# Mutating a minibinder against a thioredoxin-dependent peroxiredoxin

The target is a thioredoxin-dependent peroxiredoxin from Alphaproteobacteria.

Target sequence: MALVDGSIAPDFTVSVGENSAFALKDHRGKKVILYFYPKDNTPGCTQEACDFKSSFRDLAQKNCVLIGISKDSLKSHANFSQKYRLPFPLGSDPKGEIAQTYGALTENNLYGRTYKGINRSTFLIDENGHIEKVWRSVKVNNHVQEILKCLIPKI

Starting binder sequence: NRYSVAEYYRLLKRAEDAGDYARAERYARELLRAIGSEERFIAYLVDNGWDEMDAEFLVELIQ

Here is the predicted structure of the unmutated complex.
């Protein structure tokens, strides 16, 4: 089934460091911004990560935690994160299983060979683990600002 | 290397247009070597109209 607004966000645990993991269910009581991106150190993915960095304080003040997931290795993530001084974790999903569960994996063809790549997607997950908003086939320009507009102040 | 970055790219595109994917992969390897980094190679392809995911897969394919 396709994940839509109101769906229960599928649970996952993803490695974010050699001895560190991010588990979705550990973050009840906070909103989670989960974004899938194709590959570290590419122009679009770099702009997206840096846009999230620039708004990181605002997101934290709105009770949000942030995680980016790609198929890259932990080593690639560490290099990417250090290069751009990213203040949020990057999860390594090398088999694309988490991306598949979220419907963020697409089948493509190059030179007669099929491959599965990540379709740039973002999920805003509420304090109770339900999907509040889904963005698929994301265009990076203004995307983080759209997310900020969706965040309703809580009392 | 016998060719510039732009010349390798033209050879890649010519091979691609001819359906000669083995030759296109060979020229892609030469192009990557001439550019000297995966990040700049992907940026070069995207600047020339490539889908970013295809450019990323091409890097994996030619390793």
């Amino acid at each position: 089934m396709a994940l839509v607004d109101g769906s229960i966000a599928p649970d996952f645990t993803v490695s974010v460091g050699e001895n560190s993991a991010f588990a979705l269910k550990d973050h009840r009581g906070k909103k989670v911004i989960l974004y899938f991106y194709p590959k570290d150190n590419t122009p679009g993915c770099t702009q997206e990560a840096c846009d999230f960095k620039s708004s990181f304080r605002d997101l934290a003040q709105k009770n949000c935690v942030l995680i980016g997931i790609s198929k890259d290795s932990l080593k690639s993530h560490a290099n990417f994160s250090q290069k751009y001084r990213l203040p949020f974790p990057l999860g390594s999903d090398p088999k694309g299983e988490i991306a598949q569960t979220y419907g963020a994996l697409t089948e493509n063809n190059l030179y007669g060979r099929t491959y599965k790549g990540i379709n740039r997607s973002t999920f805003l997950i509420d304090e109770n683990g339900h999907i509040e908003k889904v963005w698929r086939s994301v265009k990076v320009n203004n995307h983080v600002q759209e997310i900020l507009k969706c965040l309703i102040p809580k009392i | 290397n016998r060719y510039s970055v732009a010349e390798y790219y033209r050879l890649l595109k010519r091979a691609e247009d001819a359906g000669d994917y083995a030759r296109a992969e060979r020229y892609a390897r030469e192009l990557l070597r001439a550019i000297g980094s995966e990040e700049r190679f992907i940026a070069y392809l995207v600047d020339n109209g490539w889908d970013e995911m295809d450019a990323e897969f091409l890097v994996e394919l030619i390793q």

All structures and binding effects here are computed predictions, not measurements.

## Trp50→Asn and Glu52→Pro

Mutating binder Trp50→Asn and Glu52→Pro leaves predicted binding about the same, so the starting design remains the running best. Trp50, in a loop, rests against target Leu110. Glu52, in helix 4, hydrogen-bonds to target Thr42 and the Gly44 backbone and forms a salt bridge with Arg120. Neither replacement keeps a lasting contact, which suggests these interactions are dispensable, or that something offsets their loss.

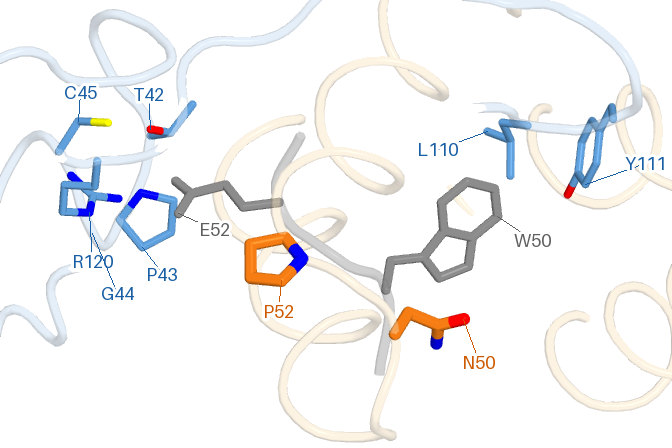
Trp50→Asn and Glu52→Pro near target Thr42, Gly44, Leu110 and Arg120, with old side chains gray, new ones orange and target residues blue. Throughout, dashed lines are the polar contacts of just the one model drawn; a bond that most other predictions lack is treated as absent in the text.

## Ala43→Gln

Ala43→Gln, in binder helix 3, makes no real difference to predicted binding. Alanine only grazes target Pro43, while the longer glutamine lies against its ring. The added contact apparently counts for little by itself, and the variant is set aside.

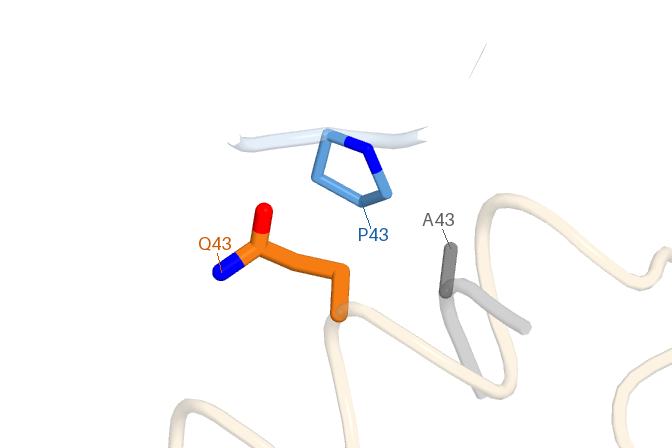
Ala43→Gln beside target Pro43.

## Leu12→Met

With Leu12→Met in binder helix 1, the modelled interface is essentially unchanged. Both hydrophobic side chains sit at the fringe of target Tyr111, so the flexible methionine seems to gain nothing. Leu12 stays.

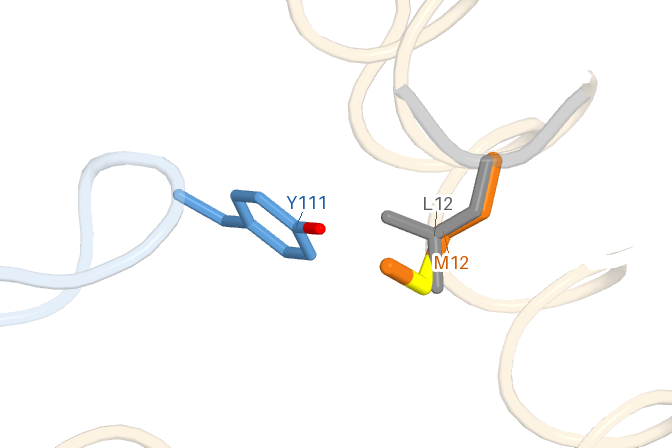
Leu12→Met near target Tyr111, with the old binder superimposed on the new pose.

## Glu25→Tyr and Glu52→Asn

Together, Glu25→Tyr and Glu52→Asn are predicted to impair binding, and both are dropped. Binder Glu25, in helix 2, normally lies against target Tyr111 and pairs with Arg113, while Glu52 pairs with Arg120. Neutral replacements cannot form either salt bridge, but the model cannot place this variant reliably, so its contacts are unknown. The earlier tolerance of proline at 52 makes Glu25→Tyr the likelier culprit, though neither mutation is isolated.

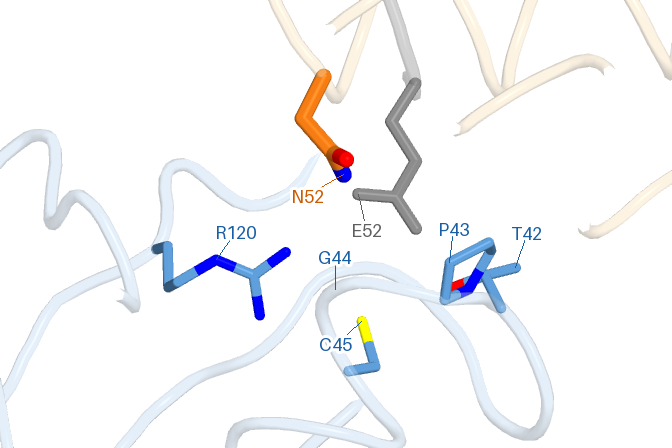
Glu52→Asn with target Thr42, Gly44 and Arg120.

## Glu56→Asn

Glu56→Asn, in binder helix 4, is predicted to improve binding and becomes the running best. Glutamate lies against target Lys39 and Thr42, whereas asparagine keeps only Lys39. The contacts do not explain the gain. One possibility is that a partly buried carboxylate pays a price for shedding water: despite the neighboring lysine, Glu56 forms no salt bridge to compensate.

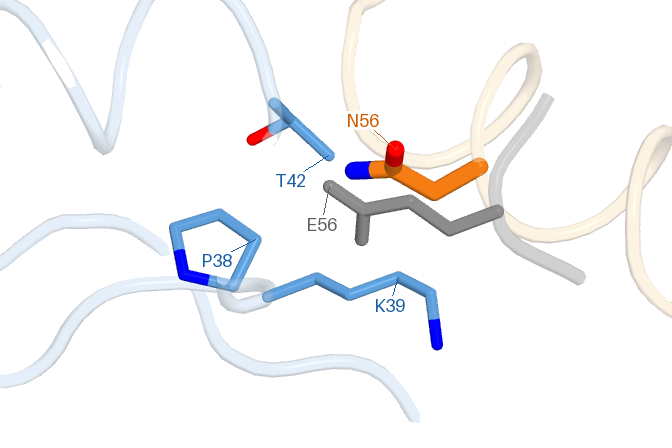
Glu56→Asn next to target Pro38, Lys39 and Thr42.

## Glu16→Met

Predicted binding is much weaker with Glu16→Met, so the glutamate stays. From binder helix 1, Glu16 both touches target Tyr111 and hydrogen-bonds to it. Methionine has a similar reach but is a poor hydrogen-bond partner, and the variant has no trustworthy docked structure. That polar link probably helps hold the tyrosine in place against the binder.

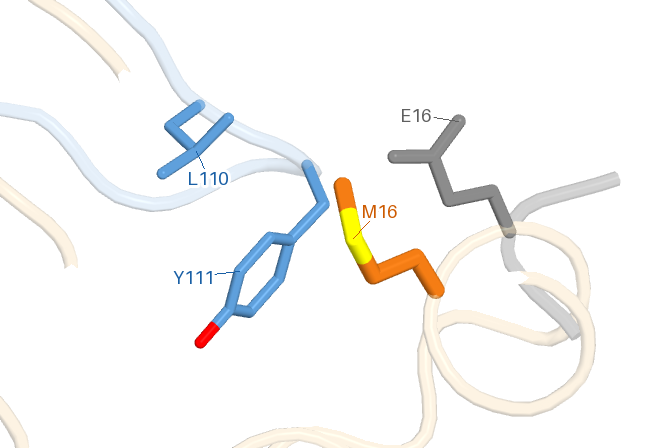
Glu16→Met by target Leu110 and Tyr111.

## Glu52→Arg

The charge reversal Glu52→Arg is expected to hurt and is not kept. In the running best, binder Glu52 forms a salt bridge with target Arg120, while arginine merely brushes Thr42 and Pro43. Since the proline variant loses that bridge at no apparent cost, the likelier problem is bringing a bulky positive side chain near Arg120.

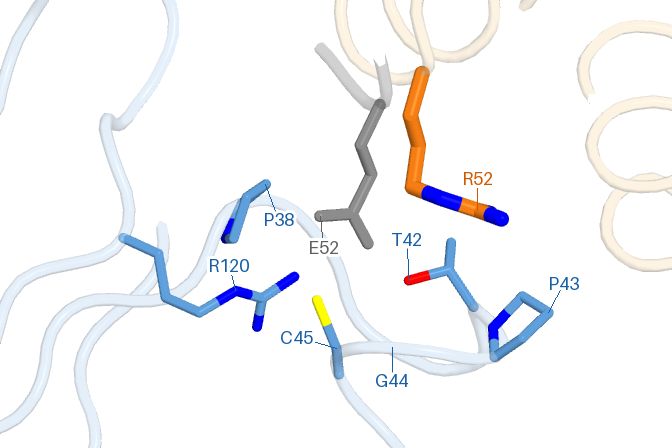
Glu52→Arg near target Thr42, Pro43 and Arg120.

## Met53→Glu and Phe57→Trp

With Met53→Glu and Phe57→Trp, both in binder helix 4, the modelled interface deteriorates sharply. Met53 nestles against target Tyr115, Gly117 and Ile118, and its backbone hydrogen-bonds to Tyr115. Glutamate gives up that bond and hardly engages the patch. Tryptophan retains Phe57's contacts with target Leu110 and Tyr115 but loses Arg113.

Binder Asp54 also loses its backbone bond to Tyr115, and Trp50 leaves Leu110, though new contacts appear elsewhere. A charge on a nonpolar patch and an oversized ring could each disturb the helix. Neither mutation is carried forward.

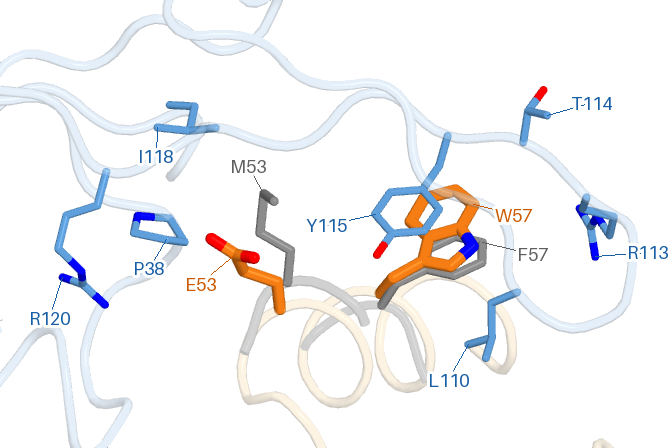
Met53→Glu and Phe57→Trp among target Leu110, Arg113, Tyr115 and Ile118.

## Phe57→Ile

Phe57→Ile makes the binder less likely to bind, by the model. Isoleucine still touches target Leu110 and Tyr115, but trades Arg113 for Asn108. Binder Met53 shifts toward Asn108 too, and both it and Asp54 lose their backbone hydrogen bonds to Tyr115. Hydrophobicity alone seems insufficient: phenylalanine's flat ring may seat the helix where those bonds can form. Phe57 is retained.

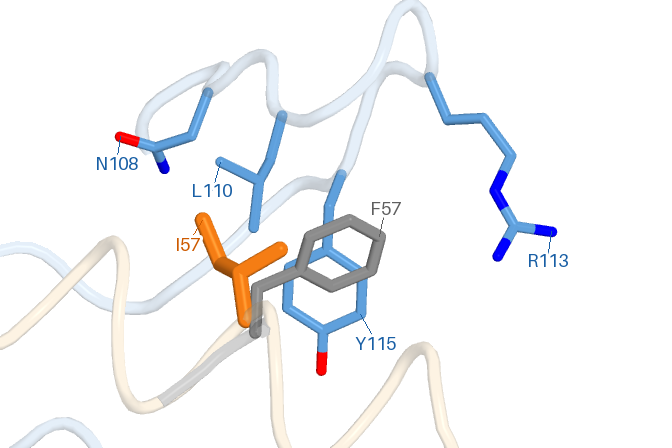
Phe57→Ile with target Asn108, Leu110, Arg113 and Tyr115.

## Ala24→Phe and Glu60→Gln

Ala24→Phe plus Glu60→Gln is predicted to impair binding severely, leaving the running best as it is. Binder Ala24, in helix 2, sits directly against target Tyr111, while Glu60, in helix 4, only skims Lys39. The model finds no dependable binding arrangement for the variant. A phenyl ring could plausibly crowd out the tyrosine, although losing the charge at 60 may contribute.

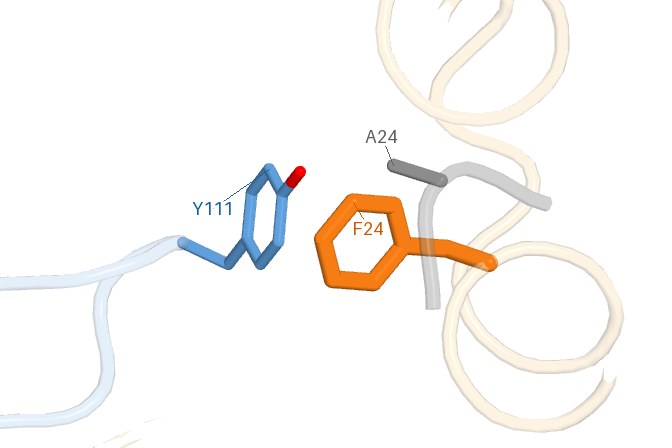
Ala24→Phe beside target Tyr111.

## Met53→Leu

Predicted binding is stronger with Met53→Leu, which joins Asn56 in the running best. Leucine preserves the backbone hydrogen bond to target Tyr115 and the contacts with Tyr115, Gly117 and Ile118, and it also reaches Pro38. Its branched, less flexible side chain probably fills this nonpolar hollow more snugly than methionine does.

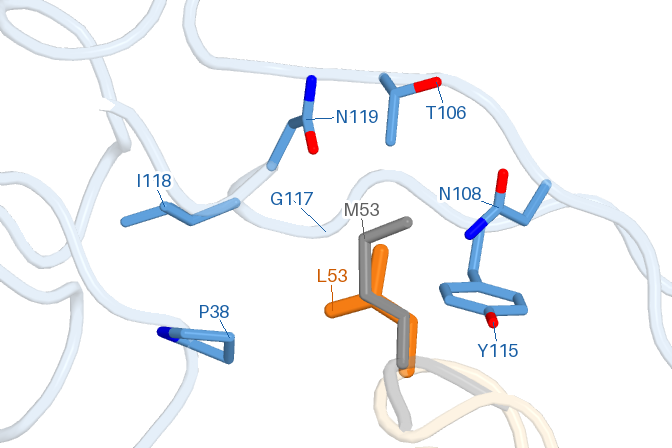
Met53→Leu among target Pro38, Tyr115, Gly117 and Ile118.

## Leu61→Ala

The modelled interface deteriorates with Leu61→Ala, near the end of binder helix 4. Leucine lies along target Arg113, whose side chain offers a nonpolar stretch below its charged tip, and alanine scarcely reaches it. Binder Glu52 picks up a hydrogen bond to the target Gly44 backbone, but this apparently cannot repay the lost packing. Leu61 stays.

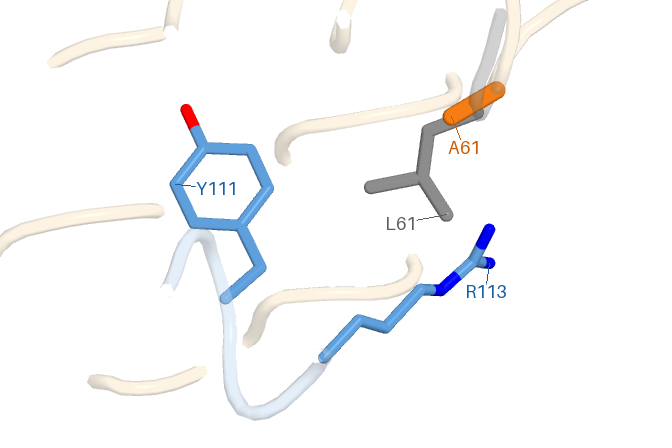
Leu61→Ala near target Tyr111 and Arg113.

## Ala24→Gln and Asn56→Phe

Combining Ala24→Gln with Asn56→Phe is expected to hurt badly, and the variant is discarded. Phenylalanine extends the contact at binder position 56 from target Lys39 to Pro38 and Thr42. Glutamine still touches target Tyr111, but binder Glu25 no longer does, and binder Tyr21 now meets Gly112.

This rearrangement hints at crowding around Tyr111, consistent with the other variant that enlarges Ala24. Both carry a second mutation, however, and Phe56 may itself be too large.

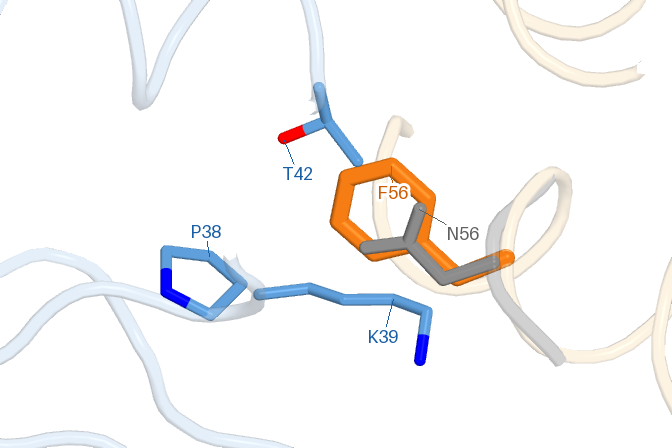
Asn56→Phe against target Pro38, Lys39 and Thr42.

## Asp17→Asn and Ala43→Gln

Asp17→Asn with Ala43→Gln is more likely to bind, by the model, and both enter the running best. Binder position 17, in helix 1, makes no persistent target contact before or after. Gln43 again lies against target Pro43, and binder Glu39 exchanges its salt bridge with target Lys83 for contact with Pro43.

Ala43→Gln alone was neutral in the starting design, so the gain may come from Asn17, the combination or the changed background. The contacts do not settle which.

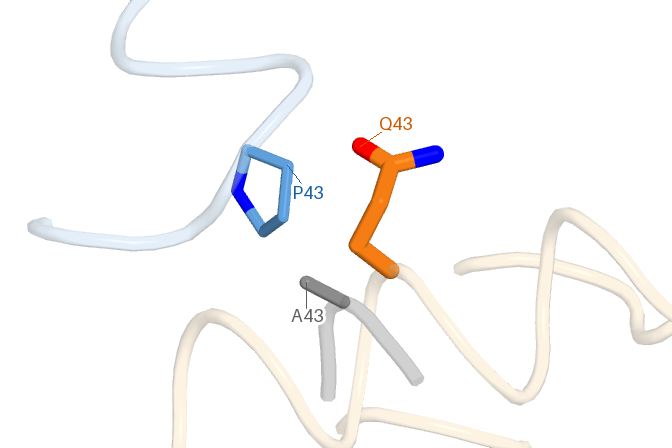
Ala43→Gln alongside target Pro43.

## Val5→Ile and Asn56→Ile

The modelled interface improves with Val5→Ile and Asn56→Ile, giving a new running best. Binder position 5, in helix 1, stays clear of the target. Ile56 keeps the contact with target Lys39 and adds Thr42, which binder Glu39 now touches as well. A medium-sized hydrophobic residue plausibly suits the lysine's carbon chain and the threonine's methyl group, although an indirect effect of Ile5 cannot be excluded.

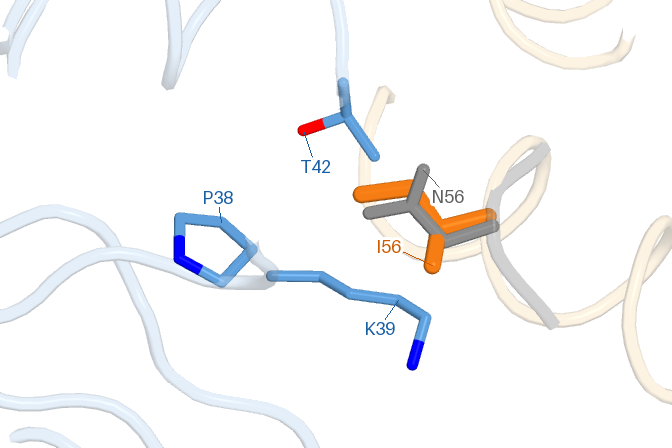
Asn56→Ile beside target Pro38, Lys39 and Thr42.

## Tyr21→Phe and Asp54→Pro

Tyr21→Phe and Asp54→Pro give weaker predicted binding, and neither is adopted. In binder helix 2, Phe21 touches target Tyr111 just as tyrosine does. In helix 4, Asp54 rests on target Leu110 and hydrogen-bonds to Tyr115 through both backbone and side chain, whereas proline has only glancing contact with them.

Binder Leu53 also loses its bond to Tyr115 and its contact with Ile118, though Glu52 gains a bond to Gly44. Proline lacks both a backbone NH and a polar side chain, making it the more plausible cause.

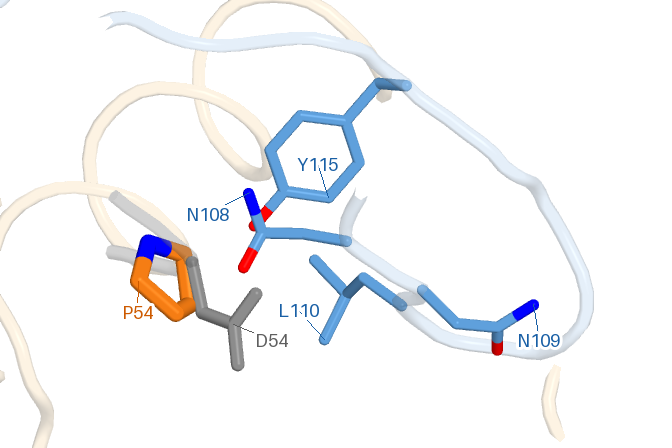
Asp54→Pro near target Leu110 and Tyr115.

## The overall best design

The best design carries Val5→Ile, Asp17→Asn, Ala43→Gln, Met53→Leu and Glu56→Ile. Its predicted binding is far stronger than the starting design's, and its interface is modelled with confidence.

Final binder sequence: NRYSIAEYYRLLKRAENAGDYARAERYARELLRAIGSEERFIQYLVDNGWDELDAIFLVELIQ

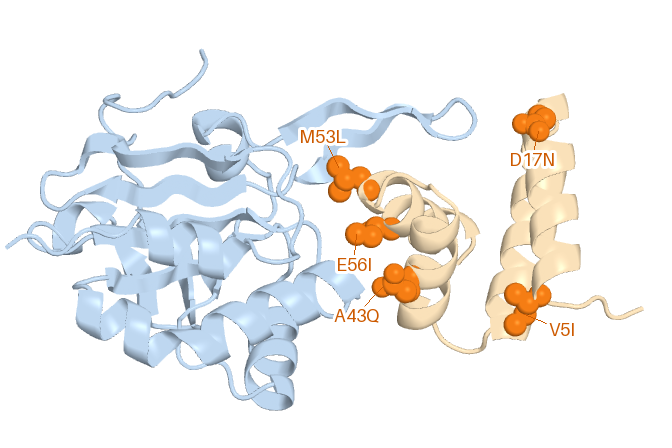
The final complex, with the target pale blue, the binder pale orange and side chains that differ from the start as orange spheres.

## What this target wants from a binder

The predictions favor a helix 4 seated against target Leu110, Arg113 and Tyr115. On the binder, that means leucine at 53 for the nonpolar hollow, aspartate at 54 for hydrogen bonding, phenylalanine at 57, and leucine at 61 to reach Arg113. Variants that lose backbone bonds to Tyr115 consistently fare worse.

Around target Tyr111, they favor keeping binder Glu16 as a hydrogen-bond partner and, less certainly, a small residue at 24 and Glu25 paired with Arg113. Binder Tyr21 and Leu58 complete that site. Against target Lys39 and Thr42, an uncharged side chain of moderate size is preferred at binder position 56, with isoleucine in the best design.

The model argues against methionine at binder position 16, arginine at 52, isoleucine at 57 and alanine at 61. Paired mutations also cast suspicion on bulk at 24, charge at 53 and proline at 54. Extra contacts alone are a poor guide, and the modelled gains come with the interactions around Tyr111 and Tyr115 left intact.